Our target was a DUF1488 domain-containing protein from Achromobacter, and this sequence may represent just one domain of it: MNAWPRRDIDGFQVECQVVRLGDGVLAIEVAVCRTEGREDAPRRWSLPRFVTFADATIALRHAELVLSGIVSVDESTGEPRYGIL

The site took in one face of a target helix, some strand residues, and loops that included the tail of the chain. Facing it was a helical minibinder of 67 residues, which began as: DAEFERRILRLLALFREASGPDNPEKALAFFISILEAAARSASPSRRRTYERVIRRLERELRRVRAQ

Predicted complex (target, then binder):
Amino acid sequence: MNAWPRRDIDGFQVECQVVRLGDGVLAIEVAVCRTEGREDAPRRWSLPRFVTFADATIALRHAELVLSGIVSVDESTGEPRYGIL
Amino acid sequence: DAEFERRILRLLALFREASGPDNPEKALAFFISILEAAARSASPSRRRTYERVIRRLERELRRVRAQ
């Protein structure tokens, strides 16, 4: 229902999703696809270090902050690149 | 650059607030991992600042873990 945190960066839609791994364990994945690309499945990227959450509200807050730290997307691979603006 | 370091530390404060007071180790470890990723793509001068902040935060993380 509610959309995940999302930004358009370098011609890509970048979305930080909270995903369920089972047994009440949540993680964050970064889904990247071209804004104008048709039917391309999003490329999915894990965070630089595996981190899990038990609380969805906390996980969502972290997803928002991760998104704010993505400064560019590698045009050839779709890999998000991190920085402090 | 002192201004750049202040921006890094301001973002850390937001991560700590988002995590709440009950999980300072997770917030700190998570933020360090983001800085390490950012450093890999940074200019040399910004990379030095990232690395200095990372070392400071790793010391703090060790203190938190010892509690």

Each step made one mutation in the running best. All the structures, and every rise or fall in binding, were computed predictions that no measurement confirmed.

## Step 1: Lys26→Trp

We began in the binder's second helix, where Lys26→Trp replaced a lysine that hydrogen-bonded to the backbone of target Thr52. The predicted effect was negative, and the starting design stayed. The variant could not be placed reliably on the target, so a poor fit for the bulky indole was only a guess.

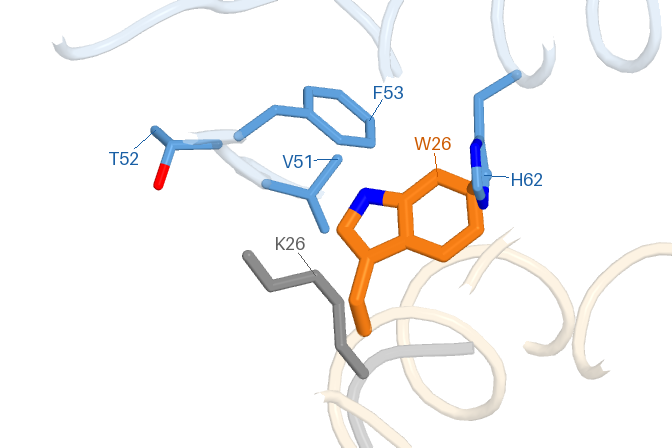
Lys26→Trp, with the old side chain in gray, the new one in orange, and target Val51, Thr52, Phe53 and His62 in blue. Each close-up shows one of several predicted models, with close polar atoms joined by dashes; a bond that most other predictions lack is treated as absent in the text.

## Step 2: Tyr50→Trp

In the third helix, Tyr50→Trp changed a residue that lay against target Ile84 and hydrogen-bonded to its backbone. Computed binding went down, so tyrosine remained. No trustworthy arrangement emerged, but tryptophan is larger and lacks the hydroxyl, and either difference could have mattered.

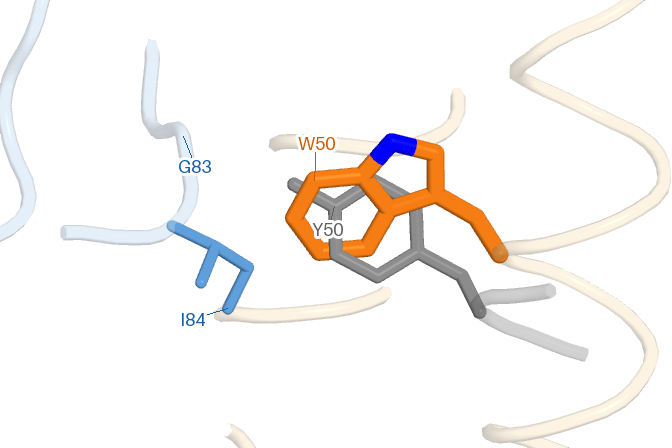
Tyr50→Trp beside target Gly83 and Ile84.

## Step 3: Arg7→Gln

Arg7→Gln altered a first-helix arginine that touched the target's last residue, Leu85, and hydrogen-bonded to its backbone. The modelled interaction got weaker, and the mutation was dropped. The new contacts were uncertain, though a shorter, neutral side chain may have been less suited to reaching the end of the target chain.

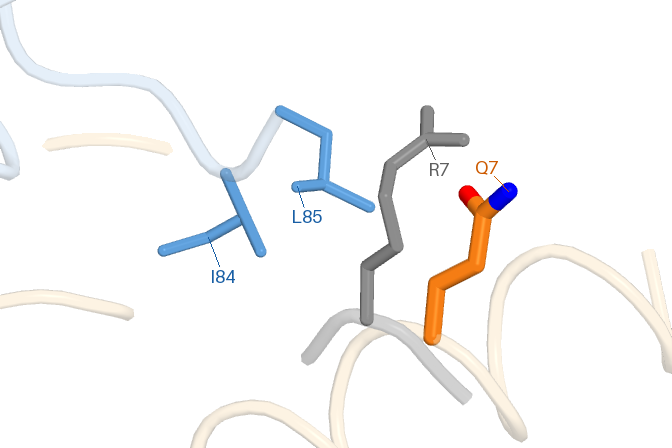
Arg7→Gln near target Ile84 and Leu85.

## Step 4: Phe30→Met

Phe30→Met removed a second-helix ring that sat among target Leu47, Val51, His62 and Val66. Computed binding went up sharply, and this became the running best.

Methionine settled against target Val51, Phe53 and His62. Elsewhere, binder Leu14 gained contact with target Leu65, binder Lys26 with target Phe53, and binder Ala29 with target Val51. That spread suggested that the rigid ring had been keeping the binder from seating closely, and that its removal may have mattered more than anything methionine added.

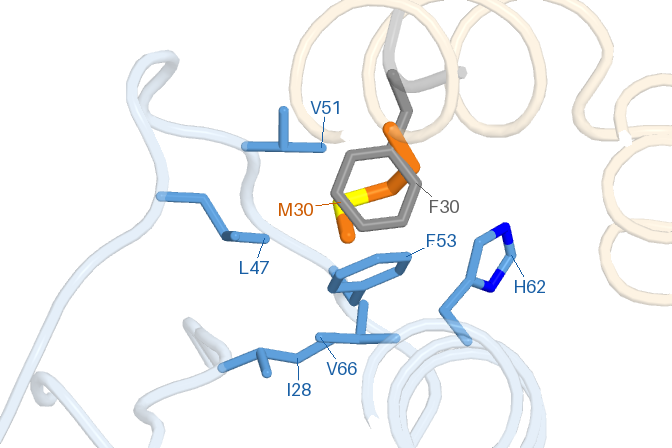
Phe30→Met among target Leu47, Val51, Phe53, His62 and Val66.

## Step 5: Glu36→Lys

Further along that helix, Glu36→Lys reversed the charge of a residue that rested against target Pro48 and Arg49 and formed a salt bridge with the arginine. The predicted effect was strongly negative, so glutamate stayed. There was no dependable structure to inspect, but the likely cause was an attraction to Arg49 turning into repulsion.

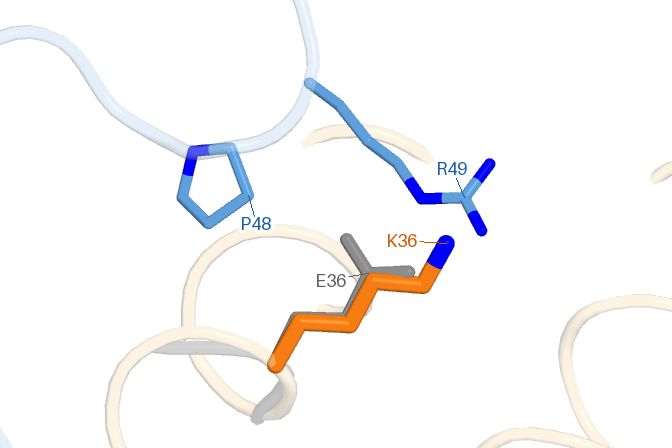
Glu36→Lys near target Pro48 and Arg49, with the variant laid onto the earlier design's pose.

## Step 6: Ile34→Phe

Ile34→Phe enlarged a second-helix side chain in contact with target Leu47, Val66 and Tyr82. The modelled interaction got stronger, and the mutation was carried forward.

The ring still met target Tyr82 and now reached Gly69 and Ile84. Glycine has no side chain, so it plausibly left a hollow that phenylalanine could fill. Binder Leu11 also gained contact with target Ile84, binder Arg46 hydrogen-bonded to that residue's backbone, and binder Ala18 met target His62, while binder Lys26 parted from target Phe53.

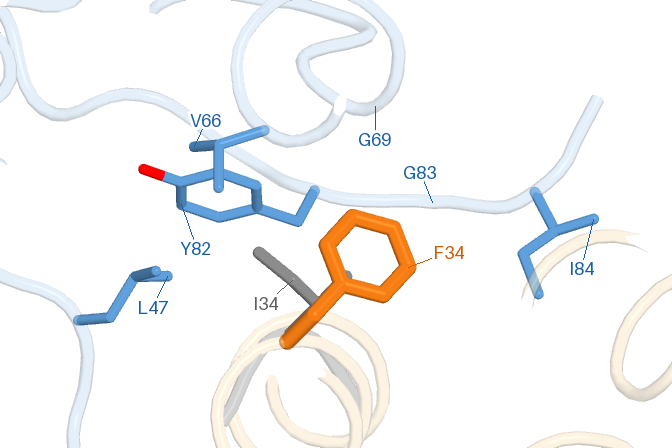
Ile34→Phe among target Leu47, Val66, Gly69, Tyr82 and Ile84.

## Step 7: Tyr50→Trp

Tyr50→Trp was then made in the updated running best, where the tyrosine leaned on target Ile84 without the hydrogen bond. Computed binding went down steeply, and the variant was set aside. Its position on the target was unresolved, but losses in both backgrounds hinted that the trouble lay in tryptophan's size or shape.

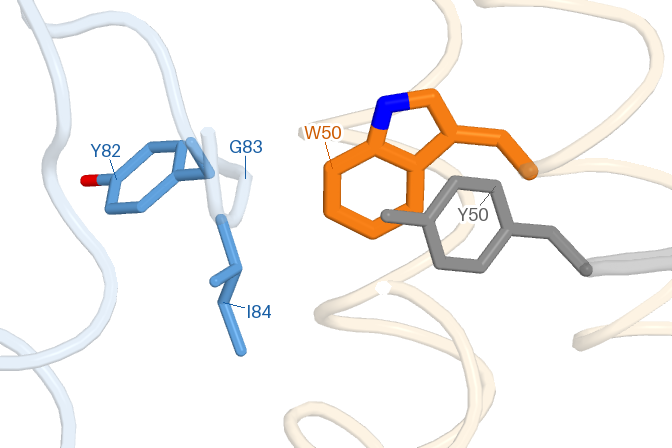
Tyr50→Trp beside target Tyr82, Gly83 and Ile84.

## Step 8: Ile8→Trp

Binder Ile8 touched the same target Ile84 from the first helix, and Ile8→Trp put a much larger group there. The modelled interaction became far weaker, leaving the running best unchanged. No reliable complex was obtained; perhaps the binder side chains gathered around Ile84 left no room for an indole.

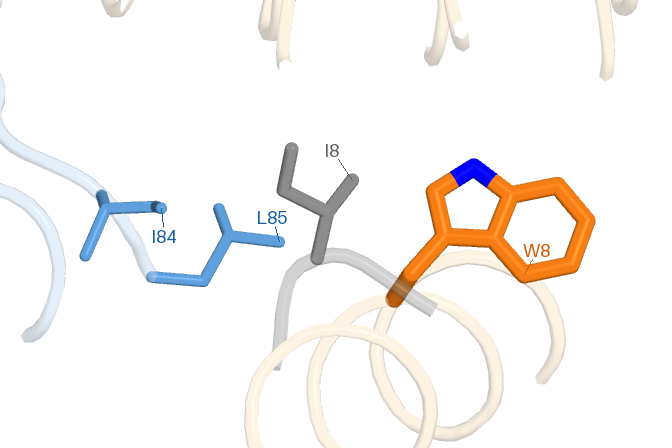
Ile8→Trp near target Ile84 and Leu85.

## Step 9: Lys26→Leu

Lys26→Leu put a medium-sized hydrophobic residue in place of the lysine hydrogen-bonded to the backbone of target Thr52. The predicted effect was positive, giving a new running best.

Leucine lay against target Phe53, while binder Phe15 and Ala18 lost touch with target His62. Covering an aromatic ring was probably worth more than a hydrogen bond that competed with water. Since tryptophan had lowered predicted binding here in the starting design, size and shape seemed to count alongside hydrophobicity.

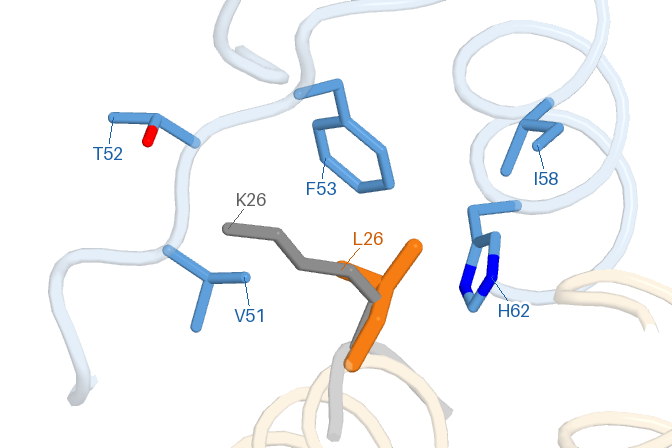
Lys26→Leu near target Val51, Thr52, Phe53, Ile58 and His62.

## Step 10: Phe15→Tyr

Phe15→Tyr added a hydroxyl to a first-helix ring resting on target Leu65. Computed binding held about level, and phenylalanine was retained. Tyrosine made the same contact, which suggested that the hydroxyl was tolerated but had little to contribute.

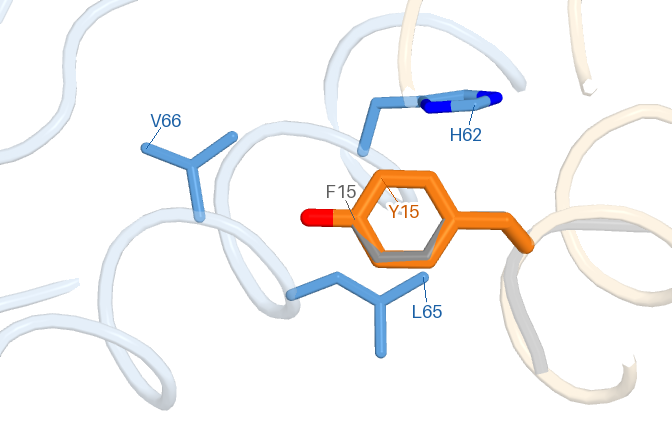
Phe15→Tyr facing target His62, Leu65 and Val66.

## Step 11: Ser33→Phe

In the second helix, Ser33→Phe replaced a small residue that nestled against target Arg49 and hydrogen-bonded to its backbone. The result was a much weaker modelled interaction, so serine stayed.

The ring touched target Leu47 and Pro48, and binder Leu26 and Met30 gained contacts with target His62 and Leu47, respectively. However, the serine's hydrogen bond was gone, binder Ile32 left target Arg49, and binder Glu36 no longer lay against target Pro48 and Arg49. The added bulk apparently disturbed the fit along this loop by more than the new contacts could repay.

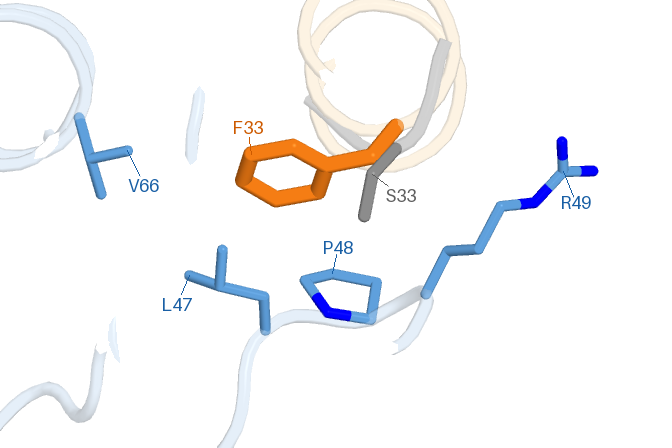
Ser33→Phe beside target Leu47, Pro48, Arg49 and Val66.

## Step 12: Ser41→Thr

Ser41→Thr added a methyl group to a second-helix serine that only grazed target Arg81 and Tyr82. The predicted effect was about neutral, and the mutation was not kept. Threonine made fuller contact with Arg81, presumably too near the rim of the interface to matter.

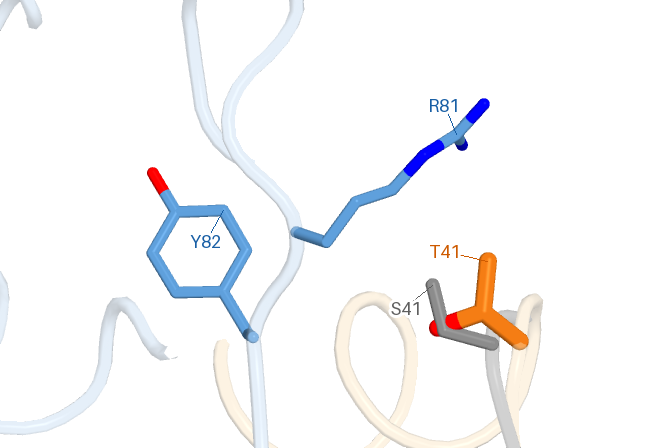
Ser41→Thr near target Arg81 and Tyr82.

## Step 13: Glu36→Asp

Glu36→Asp shortened the acid that touched target Pro48 and Arg49 and paired with the arginine's charge. Computed binding scarcely moved, so glutamate remained. Aspartate preserved the salt bridge and the Pro48 contact, although close packing with Arg49 was lost both here and at binder Ile32. Taken with the lysine result, this suggested that charge mattered more than length.

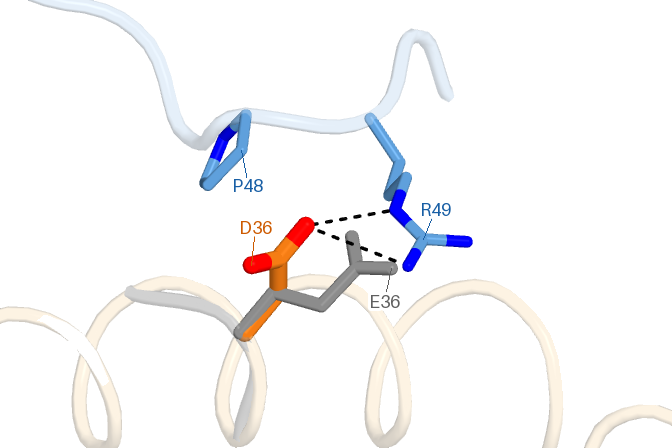
Glu36→Asp beside target Pro48 and Arg49.

## Step 14: Ser41→Tyr

Ser41→Tyr placed a large ring where serine had brushed target Arg81 and Tyr82. The modelled interaction was about as strong as before, and the running best stood. Tyrosine lay against target Glu79 and Arg81 and hydrogen-bonded to the glutamate, but at this polar edge it may simply have replaced interactions with water.

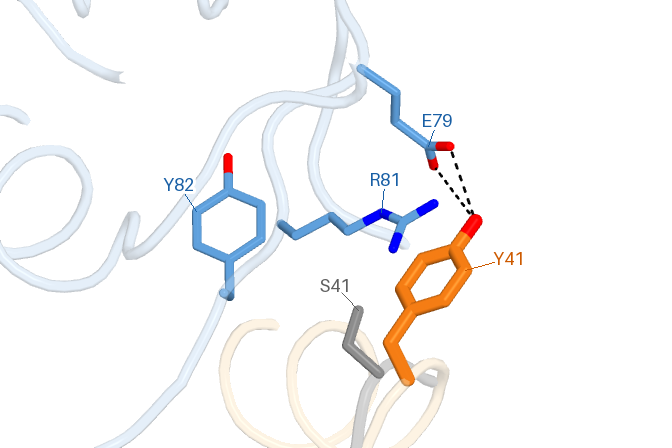
Ser41→Tyr near target Glu79, Arg81 and Tyr82.

## Step 15: Met30→Ser

Met30→Ser cut back the side chain touching target Val51, Phe53 and His62. Predicted binding was essentially unchanged, and methionine was kept. Serine gave up that packing and hydrogen-bonded to His62, which may have compensated. The result also supported the idea that the earlier gain here came mostly from removing phenylalanine.

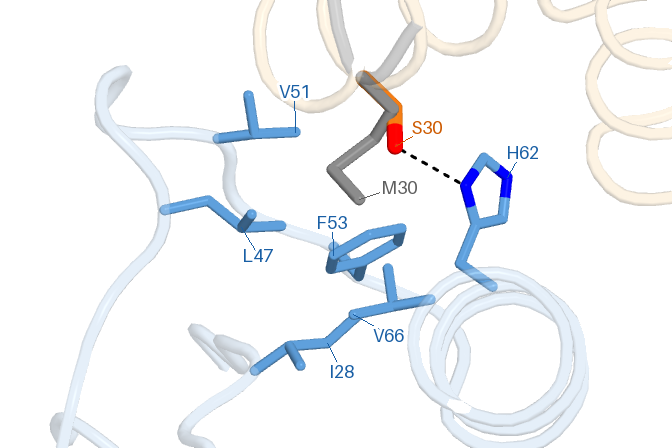
Met30→Ser among target Leu47, Val51, Phe53, His62 and Val66.

## Step 16: Leu14→Asp

Leu14→Asp introduced a charge where the first helix touched target Leu65. Little changed in computed binding, and leucine stayed. Aspartate still reached Leu65, possibly from a position exposed enough to keep its charge in water.

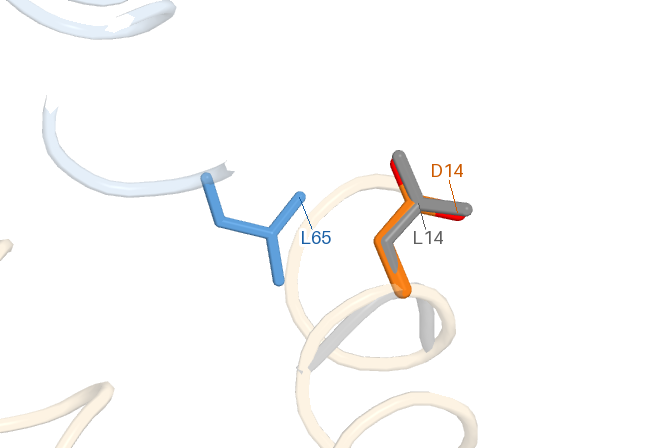
Leu14→Asp next to target Leu65.

## Step 17: Arg46→Glu

Arg46→Glu reversed the charge of a third-helix residue hydrogen-bonded to the backbone of target Ile84. The predicted effect was roughly neutral, and the mutation was not adopted. Glutamate found no lasting partner on the target, and the hydrogen bonds from binder Arg7 and Tyr50 to the backbones of target Leu85 and Ile84 also disappeared. The contacts did not explain why this cost so little.

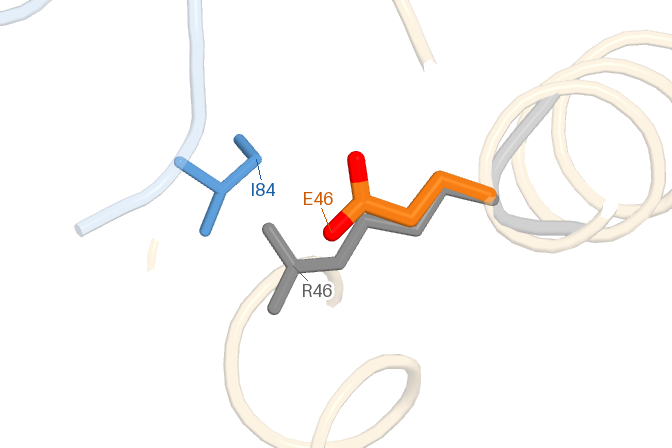
Arg46→Glu near target Ile84.

## What the predictions favored

The best design overall carried Phe30→Met, Ile34→Phe and Lys26→Leu. Its interface was modelled with confidence, and its predicted binding was far stronger than at the start. Its sequence was: DAEFERRILRLLALFREASGPDNPELALAMFISFLEAAARSASPSRRRTYERVIRRLERELRRVRAQ

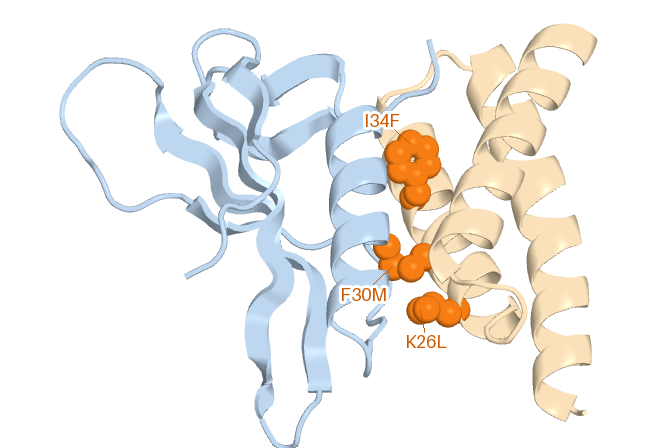
The final complex, with the target in pale blue, the binder in pale orange, and the side chains that differed from the start as orange spheres.

So what did this target want from a binder? Along the binder's second helix, the predictions favored side chains sized to their surroundings: leucine at 26 against target Phe53, and phenylalanine at 34 against target Gly69, Tyr82 and Ile84. Binder position 30 did better without its ring, with methionine and serine serving about equally. At the target's Arg49 loop, the preference was for a small, hydrogen-bonding serine at binder position 33 and either acid at 36.

At the target's tail, Ile84 was surrounded by binder Phe4, Ile8, Leu11, Phe34 and Tyr50, and the predictions favored keeping Ile8, Tyr50 and the nearby Arg7. Binder positions 14, 15, 41 and 46 tolerated the substitutions tried, without gain. For computed binding, the things to avoid in the binder were a positive charge at 36, glutamine at 7, phenylalanine at 30 or 33, and tryptophan at 8, 26 or 50.